Researcher: The target is a DinB family protein from a Chloroflexota bacterium.

Target sequence: MSDSETSRRWLMKALREASGEMYDLMMRALRDSMPDAEALINRAWRHETISAWQLGHLLFQDVEDLPLHDYEWLEQVNVPDCYEQLREWYSTREQISAVLYMISSFEWERTANHRFQGELSVESIVRSMHQTDLEILNTLRAQLQPT

Starting minibinder sequence: ERREAQRERVREAAEEMFDYLDDRWDGSDPEDAYEVFSALSALWRFIALASALLYFLEEFDDDDDDDLFFFLLFLLLFR

The two are predicted to dock like this:
Amino acid sequence: MSDSETSRRWLMKALREASGEMYDLMMRALRDSMPDAEALINRAWRHETISAWQLGHLLFQDVEDLPLHDYEWLEQVNVPDCYEQLREWYSTREQISAVLYMISSFEWERTANHRFQGELSVESIVRSMHQTDLEILNTLRAQLQPT
Amino acid sequence: ERREAQRERVREAAEEMFDYLDDRWDGSDPEDAYEVFSALSALWRFIALASALLYFLEEFDDDDDDDLFFFLLFLLLFR
């Protein structure tokens, strides 16, 4: 098994473990009325929505350039309440993860150009999803720990 | 061969659906854009389901412990 394949399997495991903890902590943050809970959930939901769009184009279309549906456009969108955003985020994460387990090394390495983010690959998008998970988790863990 | 042709059919269907969603996003007012997000989520559910069913059929040919794993993922996608 190559170093790339091993790294991708660890990434997939990390995504699954993070998503479970994120769901639990975000739900707790809403119930405990944590001041930034809604903003963190919205950040997760927007990032996942953009990632789902980009991954879909990379995996299922032959594109040279990714569409520019980004955070700026999403800031103008009316969104559902935070519980609906959290449910949608978690459902989307499970669906993307299931597909990613089935793709080949060639598909992980597929690339396209984003006008503002540069060249993106399936792997780079998934790693960005994981980095966002870690940033949100660090915030949740810091603010929800008992003292 | 058969497996590859079936996977290509899923790719072609997904391509058509993403083209449709791209057209809808470009024309959407922000008030209506949540329907596009719901459609995006439904599309990923379809892709995950179709891919899991094709993967499951392949595993019948090969006898692999992964059959149970992907069947369980399939059930989770419908919850």

Modeller: Every structure and outcome here is a computed prediction, and none comes from measurement.

Researcher: Could the first trial's edits, L21F, A33L and Y34V, cost the binder some of its grip on the target?

Modeller: Yes, the predicted grip loosens. Originally, binder Leu21 rests against target Trp53, binder Ala33 against target Trp73 and Val77, and binder Tyr34 meets target Pro80 while hydrogen-bonding to Glu84. The variant cannot be placed reliably, so its contacts are unknown and no single edit takes the blame. The starting sequence remains the working design.

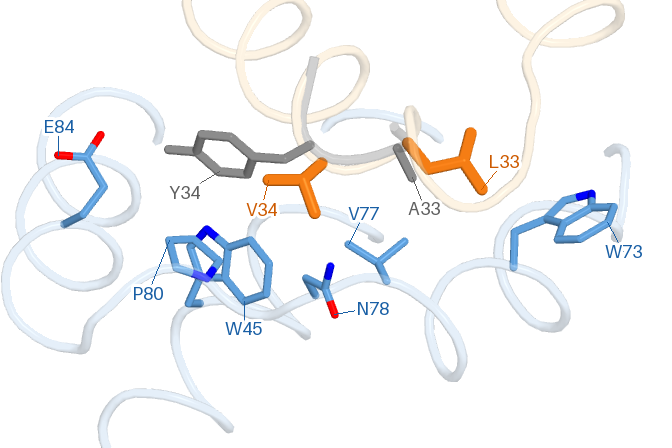
Y34V and A33L, with old side chains in gray and new ones in orange, near target Trp73, Val77, Pro80 and Glu84 in blue. The close-ups each come from a single predicted structure, whose polar contacts are dashed; the discussion ignores those that don't recur across predictions.

Researcher: What does W25Y do to the strength of the complex?

Modeller: Nothing notable is predicted. Trp25, in the binder's first helix, lies against target Trp53, His69 and Trp73. The smaller tyrosine keeps only Trp73, and binder Glu15 stops packing against target Gln61. The contacts don't explain why these losses are tolerated. Trp25 stays.

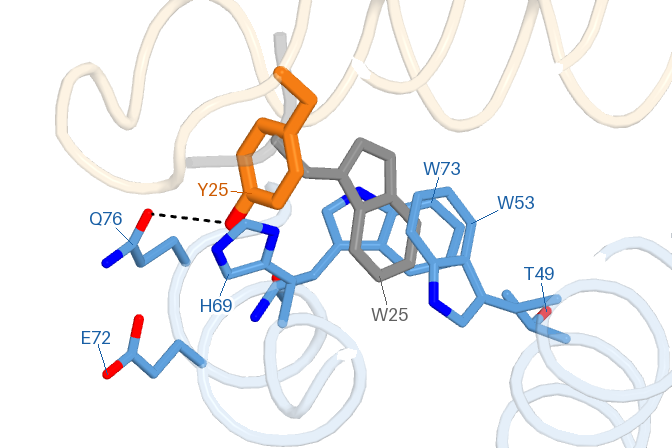
W25Y beside target Trp53, His69 and Trp73.

Researcher: What does L77M do to the binder's affinity?

Modeller: Predicted affinity holds steady. Neither leucine nor methionine makes a lasting target contact from this spot in the binder's third helix, which probably explains the indifference, although binder Glu15 loses its packing with target Gln61. The edit is not kept.

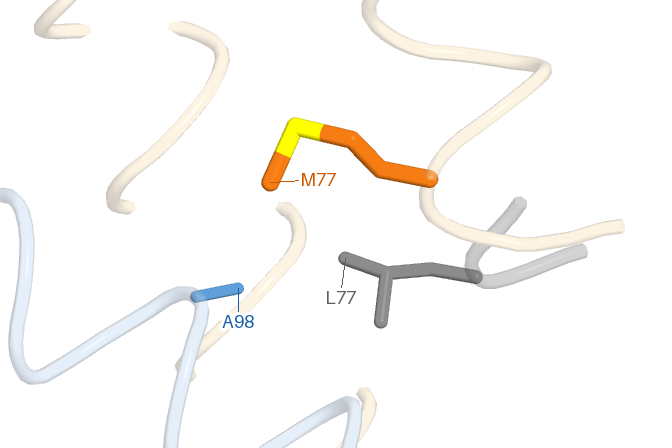
L77M near target Ala98, with the old binder overlaid on the new pose.

Researcher: Should A48W go into an affinity-maturation round?

Modeller: No, it is predicted to undermine binding. Ala48, in the binder's second helix, sits against target Gln95. With tryptophan, no dependable arrangement of the complex emerges. The large ring plausibly lacks room where a methyl group fits, and Ala48 stays.

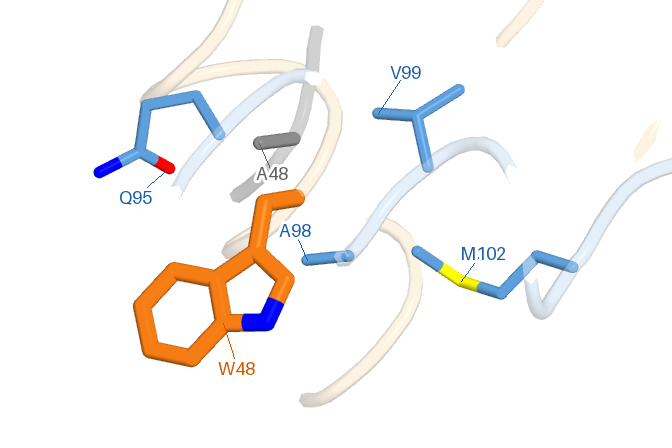
A48W with target Gln95, Ala98, Val99 and Met102.

Researcher: Tell me whether R79Y improves affinity.

Modeller: No, computed affinity is steady. This is the binder's terminal residue, and neither side chain engages the target consistently, so exchanging a charge for a ring seems to matter little. Binder Phe18 loses touch with target His57 at no evident cost. The working design is unchanged.

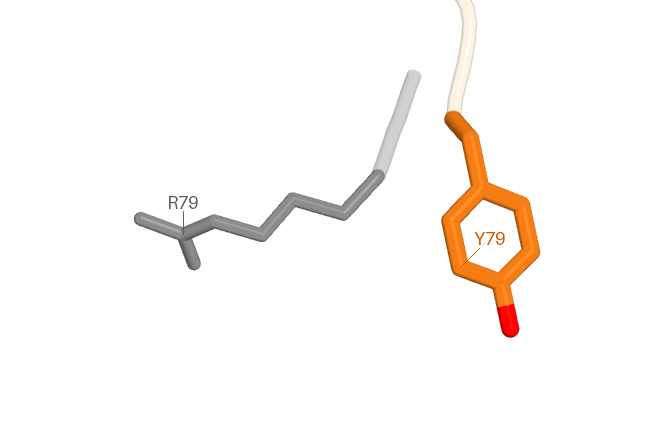
R79Y, with the old binder overlaid on the new pose and no target residue near enough to draw.

Researcher: Is I47P bad news for binding?

Modeller: Yes, modelled binding suffers. Binder Ile47 leans on the hydrophobic target residues Phe60 and Val99, whereas the variant's position is uncertain. Proline lacks a backbone amide hydrogen and likely distorts the second helix, besides removing that packing. The edit is dropped.

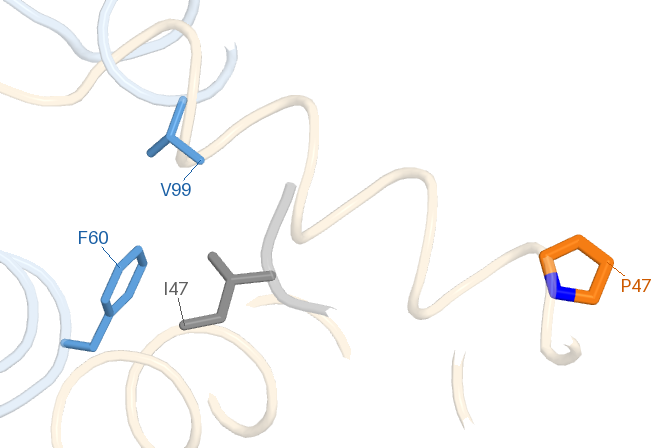
I47P near target Phe60 and Val99, with the variant overlaid on the earlier design's pose.

Researcher: Could F69V loosen the binder's grip?

Modeller: No, the predicted grip stays as before. This third-helix position has no persistent target contact with either side chain. The salt bridge from binder Arg11 to target Glu107 disappears, suggesting that it contributes little. The binder keeps Phe69.

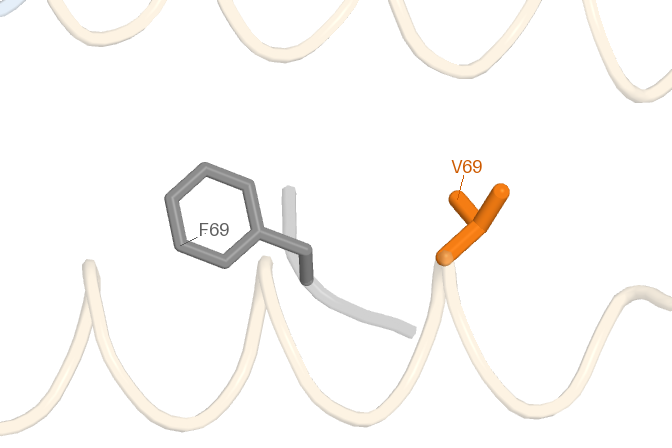
F69V, with the old binder overlaid on the new pose and no target residue within drawing range.

Researcher: How does F37V affect the strength of the complex?

Modeller: It strengthens it, by prediction. Phe37, in the binder's second helix, touches target Trp45, Thr49, Leu74 and Val77, while valine keeps just Trp45 and Thr49. However, binder Trp25, Pro30 and Tyr34 gain contacts with target Leu74, Trp73 and Val77, respectively. Binder Phe18 loses target His57, and binder Ala33 loses target Val77. A smaller hydrophobic group may let its neighbours settle more favorably. F37V enters the working design.

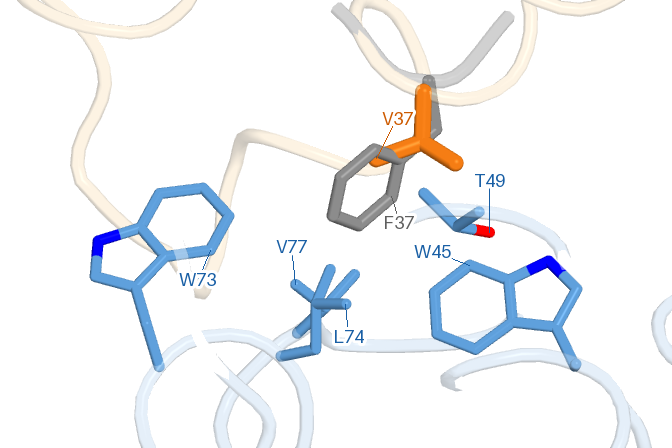
F37V among target Trp45, Thr49, Leu74 and Val77.

Researcher: What do F18L, R45K and I47V together do to affinity?

Modeller: They raise predicted affinity. At binder position 18, leucine retains target Gly56 and Gln61 and trades Trp53 for His57. Binder Lys45 lies against target Gln95 as arginine did, and binder Val47 keeps target Phe60 but here loses Val99. Each edit trims a side chain while preserving its hydrophobic or charged character, which may ease the fit, but none can be credited alone. All three are carried forward.

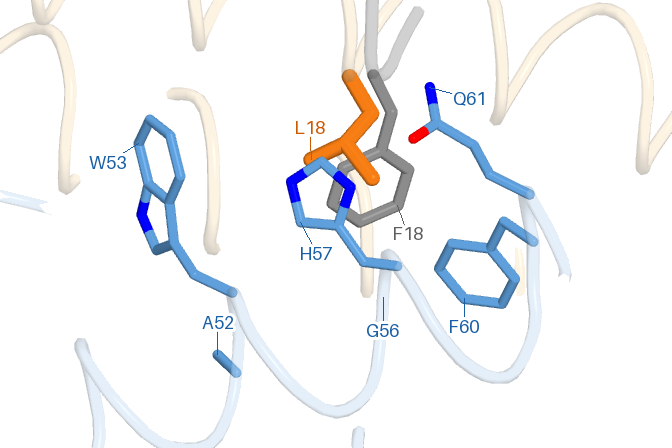
F18L with target Trp53, Gly56, His57 and Gln61.

Researcher: Does S51L belong in an affinity-maturation round?

Modeller: Yes, it is expected to boost binding. Ser51, in the binder's second helix, already touches target Met102, and leucine keeps that partner. Its nonpolar surface probably suits methionine's greasy side chain better than a small hydroxyl does. S51L joins the working design.

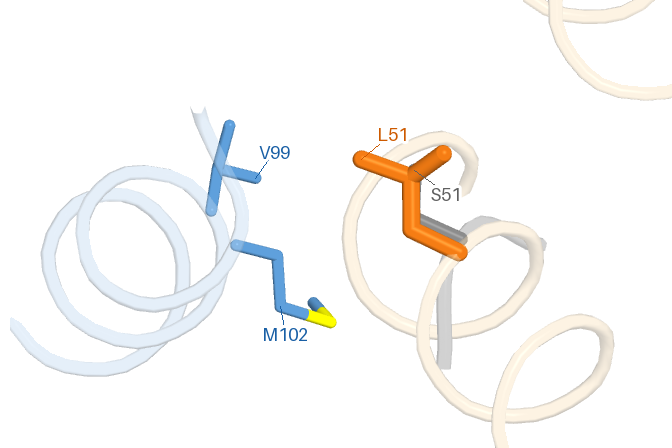
S51L beside target Val99 and Met102.

Researcher: Can you say whether A14G improves affinity?

Modeller: It doesn't; predicted affinity drops sharply. The methyl group of binder Ala14 rests on target Phe60, which glycine hardly reaches. Binder Arg11 also loses its hydrogen bond to that residue's backbone, and binder Trp25 loses target Leu74. Glycine probably leaves a gap and makes the first helix more flexible. Ala14 stays.

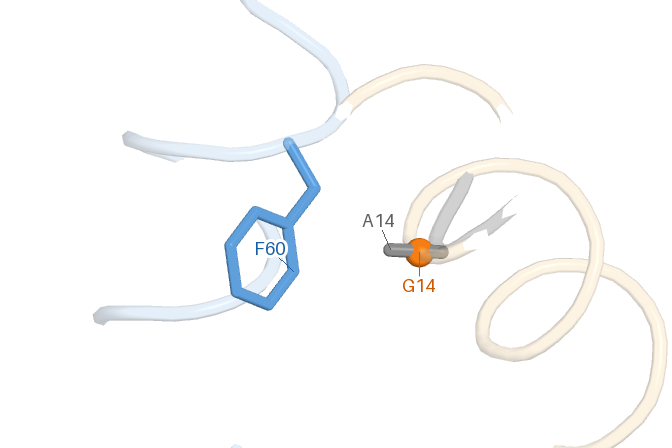
A14G next to target Phe60.

Researcher: Plainly, are D22E, W25Y and A33P bad news for binding?

Modeller: Yes, predicted binding suffers badly. Binder Asp22 hydrogen-bonds to target Trp53, His57 and His69, but the longer glutamate keeps only His57. Binder Tyr25 retains target His69 and Trp73, adding a hydrogen bond to the latter, yet loses Trp53 and Leu74. Proline moves binder position 33's contact from target Trp73 to Val77. The thinner polar network may matter, though this trial cannot separate the edits. None is kept.

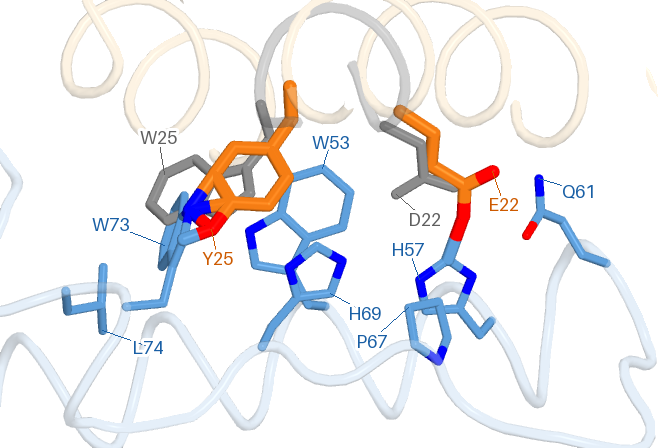
W25Y and D22E with target Trp53, His57, His69, Trp73 and Leu74.

Researcher: Could W25Y with D61N and F70L cost the binder some grip?

Modeller: Yes, the modelled grip loosens greatly. Binder Tyr25 keeps target Trp53, His69 and Trp73 and hydrogen-bonds to Trp73's backbone, but loses Leu74. Binder positions 61, in a loop, and 70, in the third helix, have no regular target partner before or after. These modest contact changes don't account for so large a fall. The working design stands.

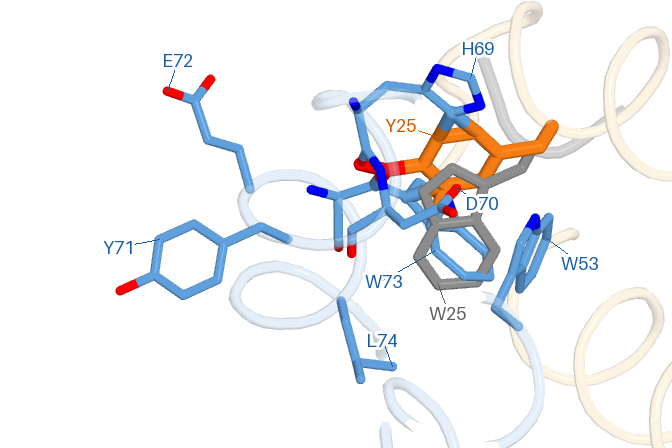
W25Y among target Trp53, His69, Trp73 and Leu74.

Researcher: What do E15A, A33R and A48N do to the strength of the complex?

Modeller: Its computed strength is about the same. Binder position 15 exchanges packing against target Gln61 for a backbone hydrogen bond to it. Binder position 33 leaves target Trp73 and hydrogen-bonds to Gln76. Binder Asn48 hydrogen-bonds to target Gln95, where alanine simply rested, and touches Val99. Meanwhile, binder Trp25 loses target Leu74 and binder Trp44 loses target Gln95. New polar contacts may offset lost packing. The edits are not adopted.

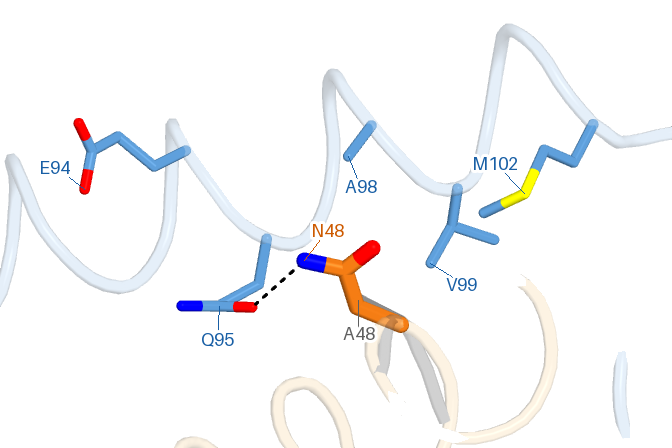
A48N near target Gln95, Ala98 and Val99.

Researcher: What does A33P alone do to affinity?

Modeller: It lowers predicted affinity. Binder Ala33 touches target Trp73, whereas proline meets Val77. Binder Trp25 loses target Leu74, and binder Ser41 loses its hydrogen bond to target Thr92. Proline's constrained backbone may shift the start of the second helix. Ala33 remains.

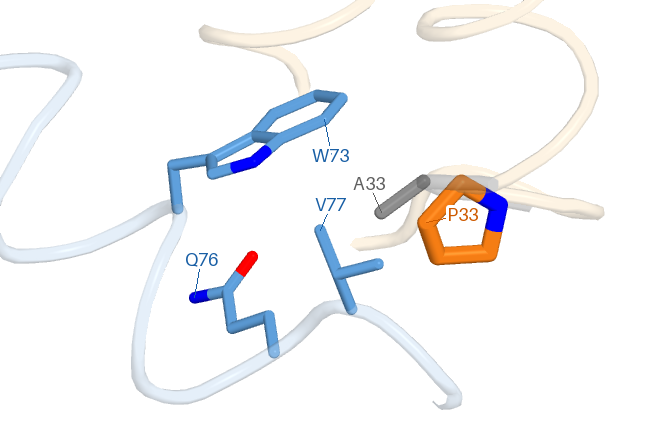
A33P beside target Trp73, Gln76 and Val77.

Researcher: Should W25Y, P30A and A33Q go into affinity maturation?

Modeller: No, together they are expected to weaken binding. Binder Tyr25 keeps target Trp53, His69 and Trp73 but misses Leu74. Binder Pro30 rests on target Trp73, while its alanine replacement only grazes Gln76, Val77 and Asn78. Binder Gln33 preserves alanine's contact with target Trp73. Reduced packing around this patch is a plausible cause, with each edit's share unknown. All are set aside.

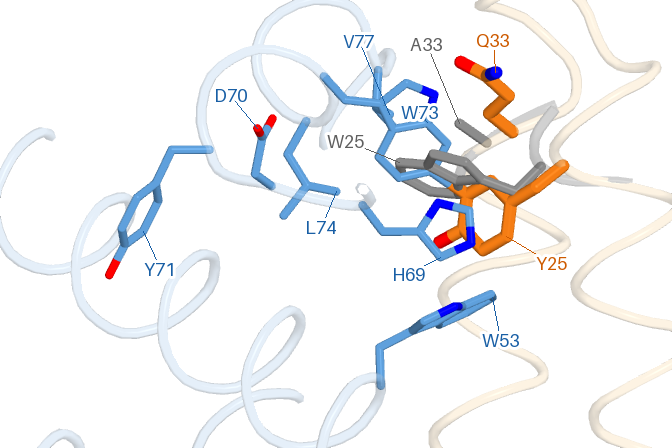
W25Y and A33Q with target Trp53, His69, Trp73, Leu74 and Val77.

Researcher: Does W25Y by itself improve the affinity of the present working design?

Modeller: No, modelled affinity drops. Tyrosine retains target Trp53, His69 and Trp73 and gains a hydrogen bond to the backbone of target Leu68, but loses Leu74. This edit is predicted to be neutral in the starting design, where binder Trp25 lacks that Leu74 contact, so the larger ring may matter more once it reaches there. The fall is smaller than with D61N and F70L included, hinting that those edits have an indirect cost. Trp25 stays.

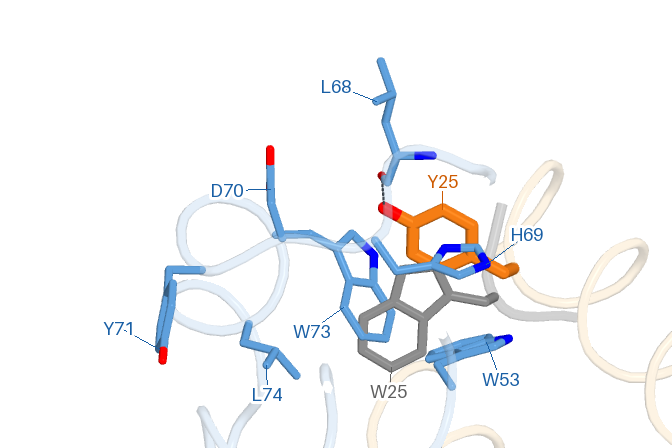
W25Y near target Trp53, Leu68, His69, Trp73 and Leu74.

Researcher: Is E15L bad news for binding?

Modeller: Yes, predicted binding suffers. Glutamate and leucine at this first-helix position both lie against target Gln61, so the contacts offer no clear explanation. Alanine is tolerated here alongside other edits, which argues against a strict need for charge. A bulky nonpolar group may be a poor neighbour for glutamine's amide. The binder keeps Glu15.

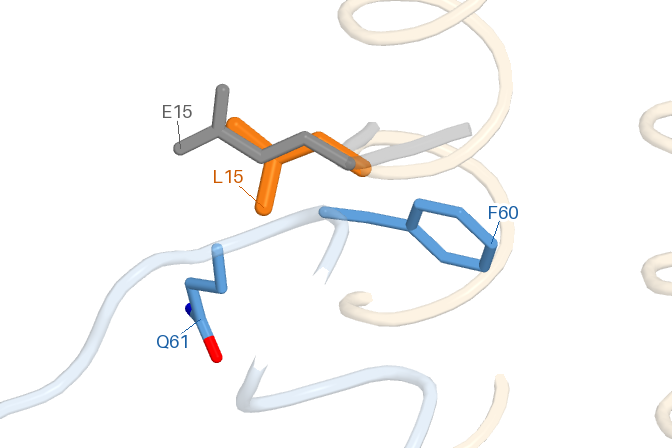
E15L beside target Phe60 and Gln61.

Researcher: Which design comes out best overall?

Modeller: The working design carrying F18L, F37V, R45K, I47V and S51L. It is predicted to bind far better than the start, and its interface is modelled with confidence.

Final sequence: ERREAQRERVREAAEEMLDYLDDRWDGSDPEDAYEVVSALSALWKFVALALALLYFLEEFDDDDDDDLFFFLLFLLLFR

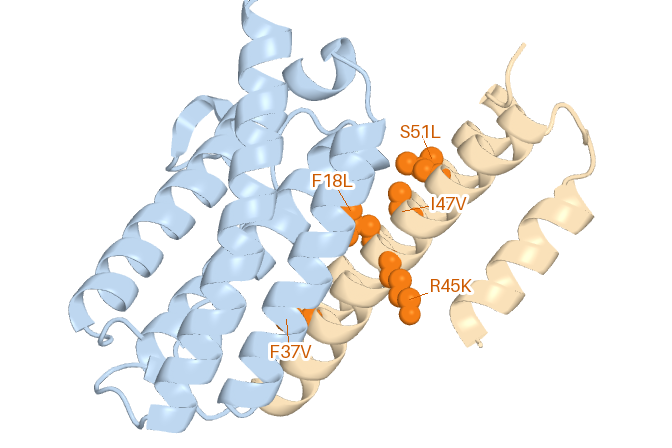
The whole final complex, with the target in pale blue, the binder in pale orange and side chains that differ from the start as orange spheres.

Researcher: What does this target want from a binder?

Modeller: The predictions favor two intact helices with closely fitted hydrophobic side chains and well-placed polar ones. On the binder's first helix, they favor Ala14's methyl against target Phe60 and Trp25's broad ring across target Trp53, His69, Trp73 and Leu74. The short carboxylate of binder Asp22 links target Trp53, His57 and His69, though it is never edited alone.

On the binder's second helix, they favor compact Val37 against target Trp45 and Thr49, and nonpolar Leu51 against target Met102. Binder Leu18, Lys45 and Val47 are supported only as a set. Binder Trp44 spans target Ala52, Leu55, Phe60, Gln95, Ile96 and Val99, while binder Tyr34 and Ser38 hydrogen-bond to target Glu88 and binder Ser41 to target Thr92. Their value is inferred from contacts, since no trial isolates them.

The predictions argue against proline at binder positions 33 and 47, glycine at 14, leucine at 15, tryptophan at 48 and, in the improved interface, tyrosine at 25. Single edits in the third helix and tail bring no predicted gain. The improvements come from adjusting the size and polarity of side chains that already touch the target.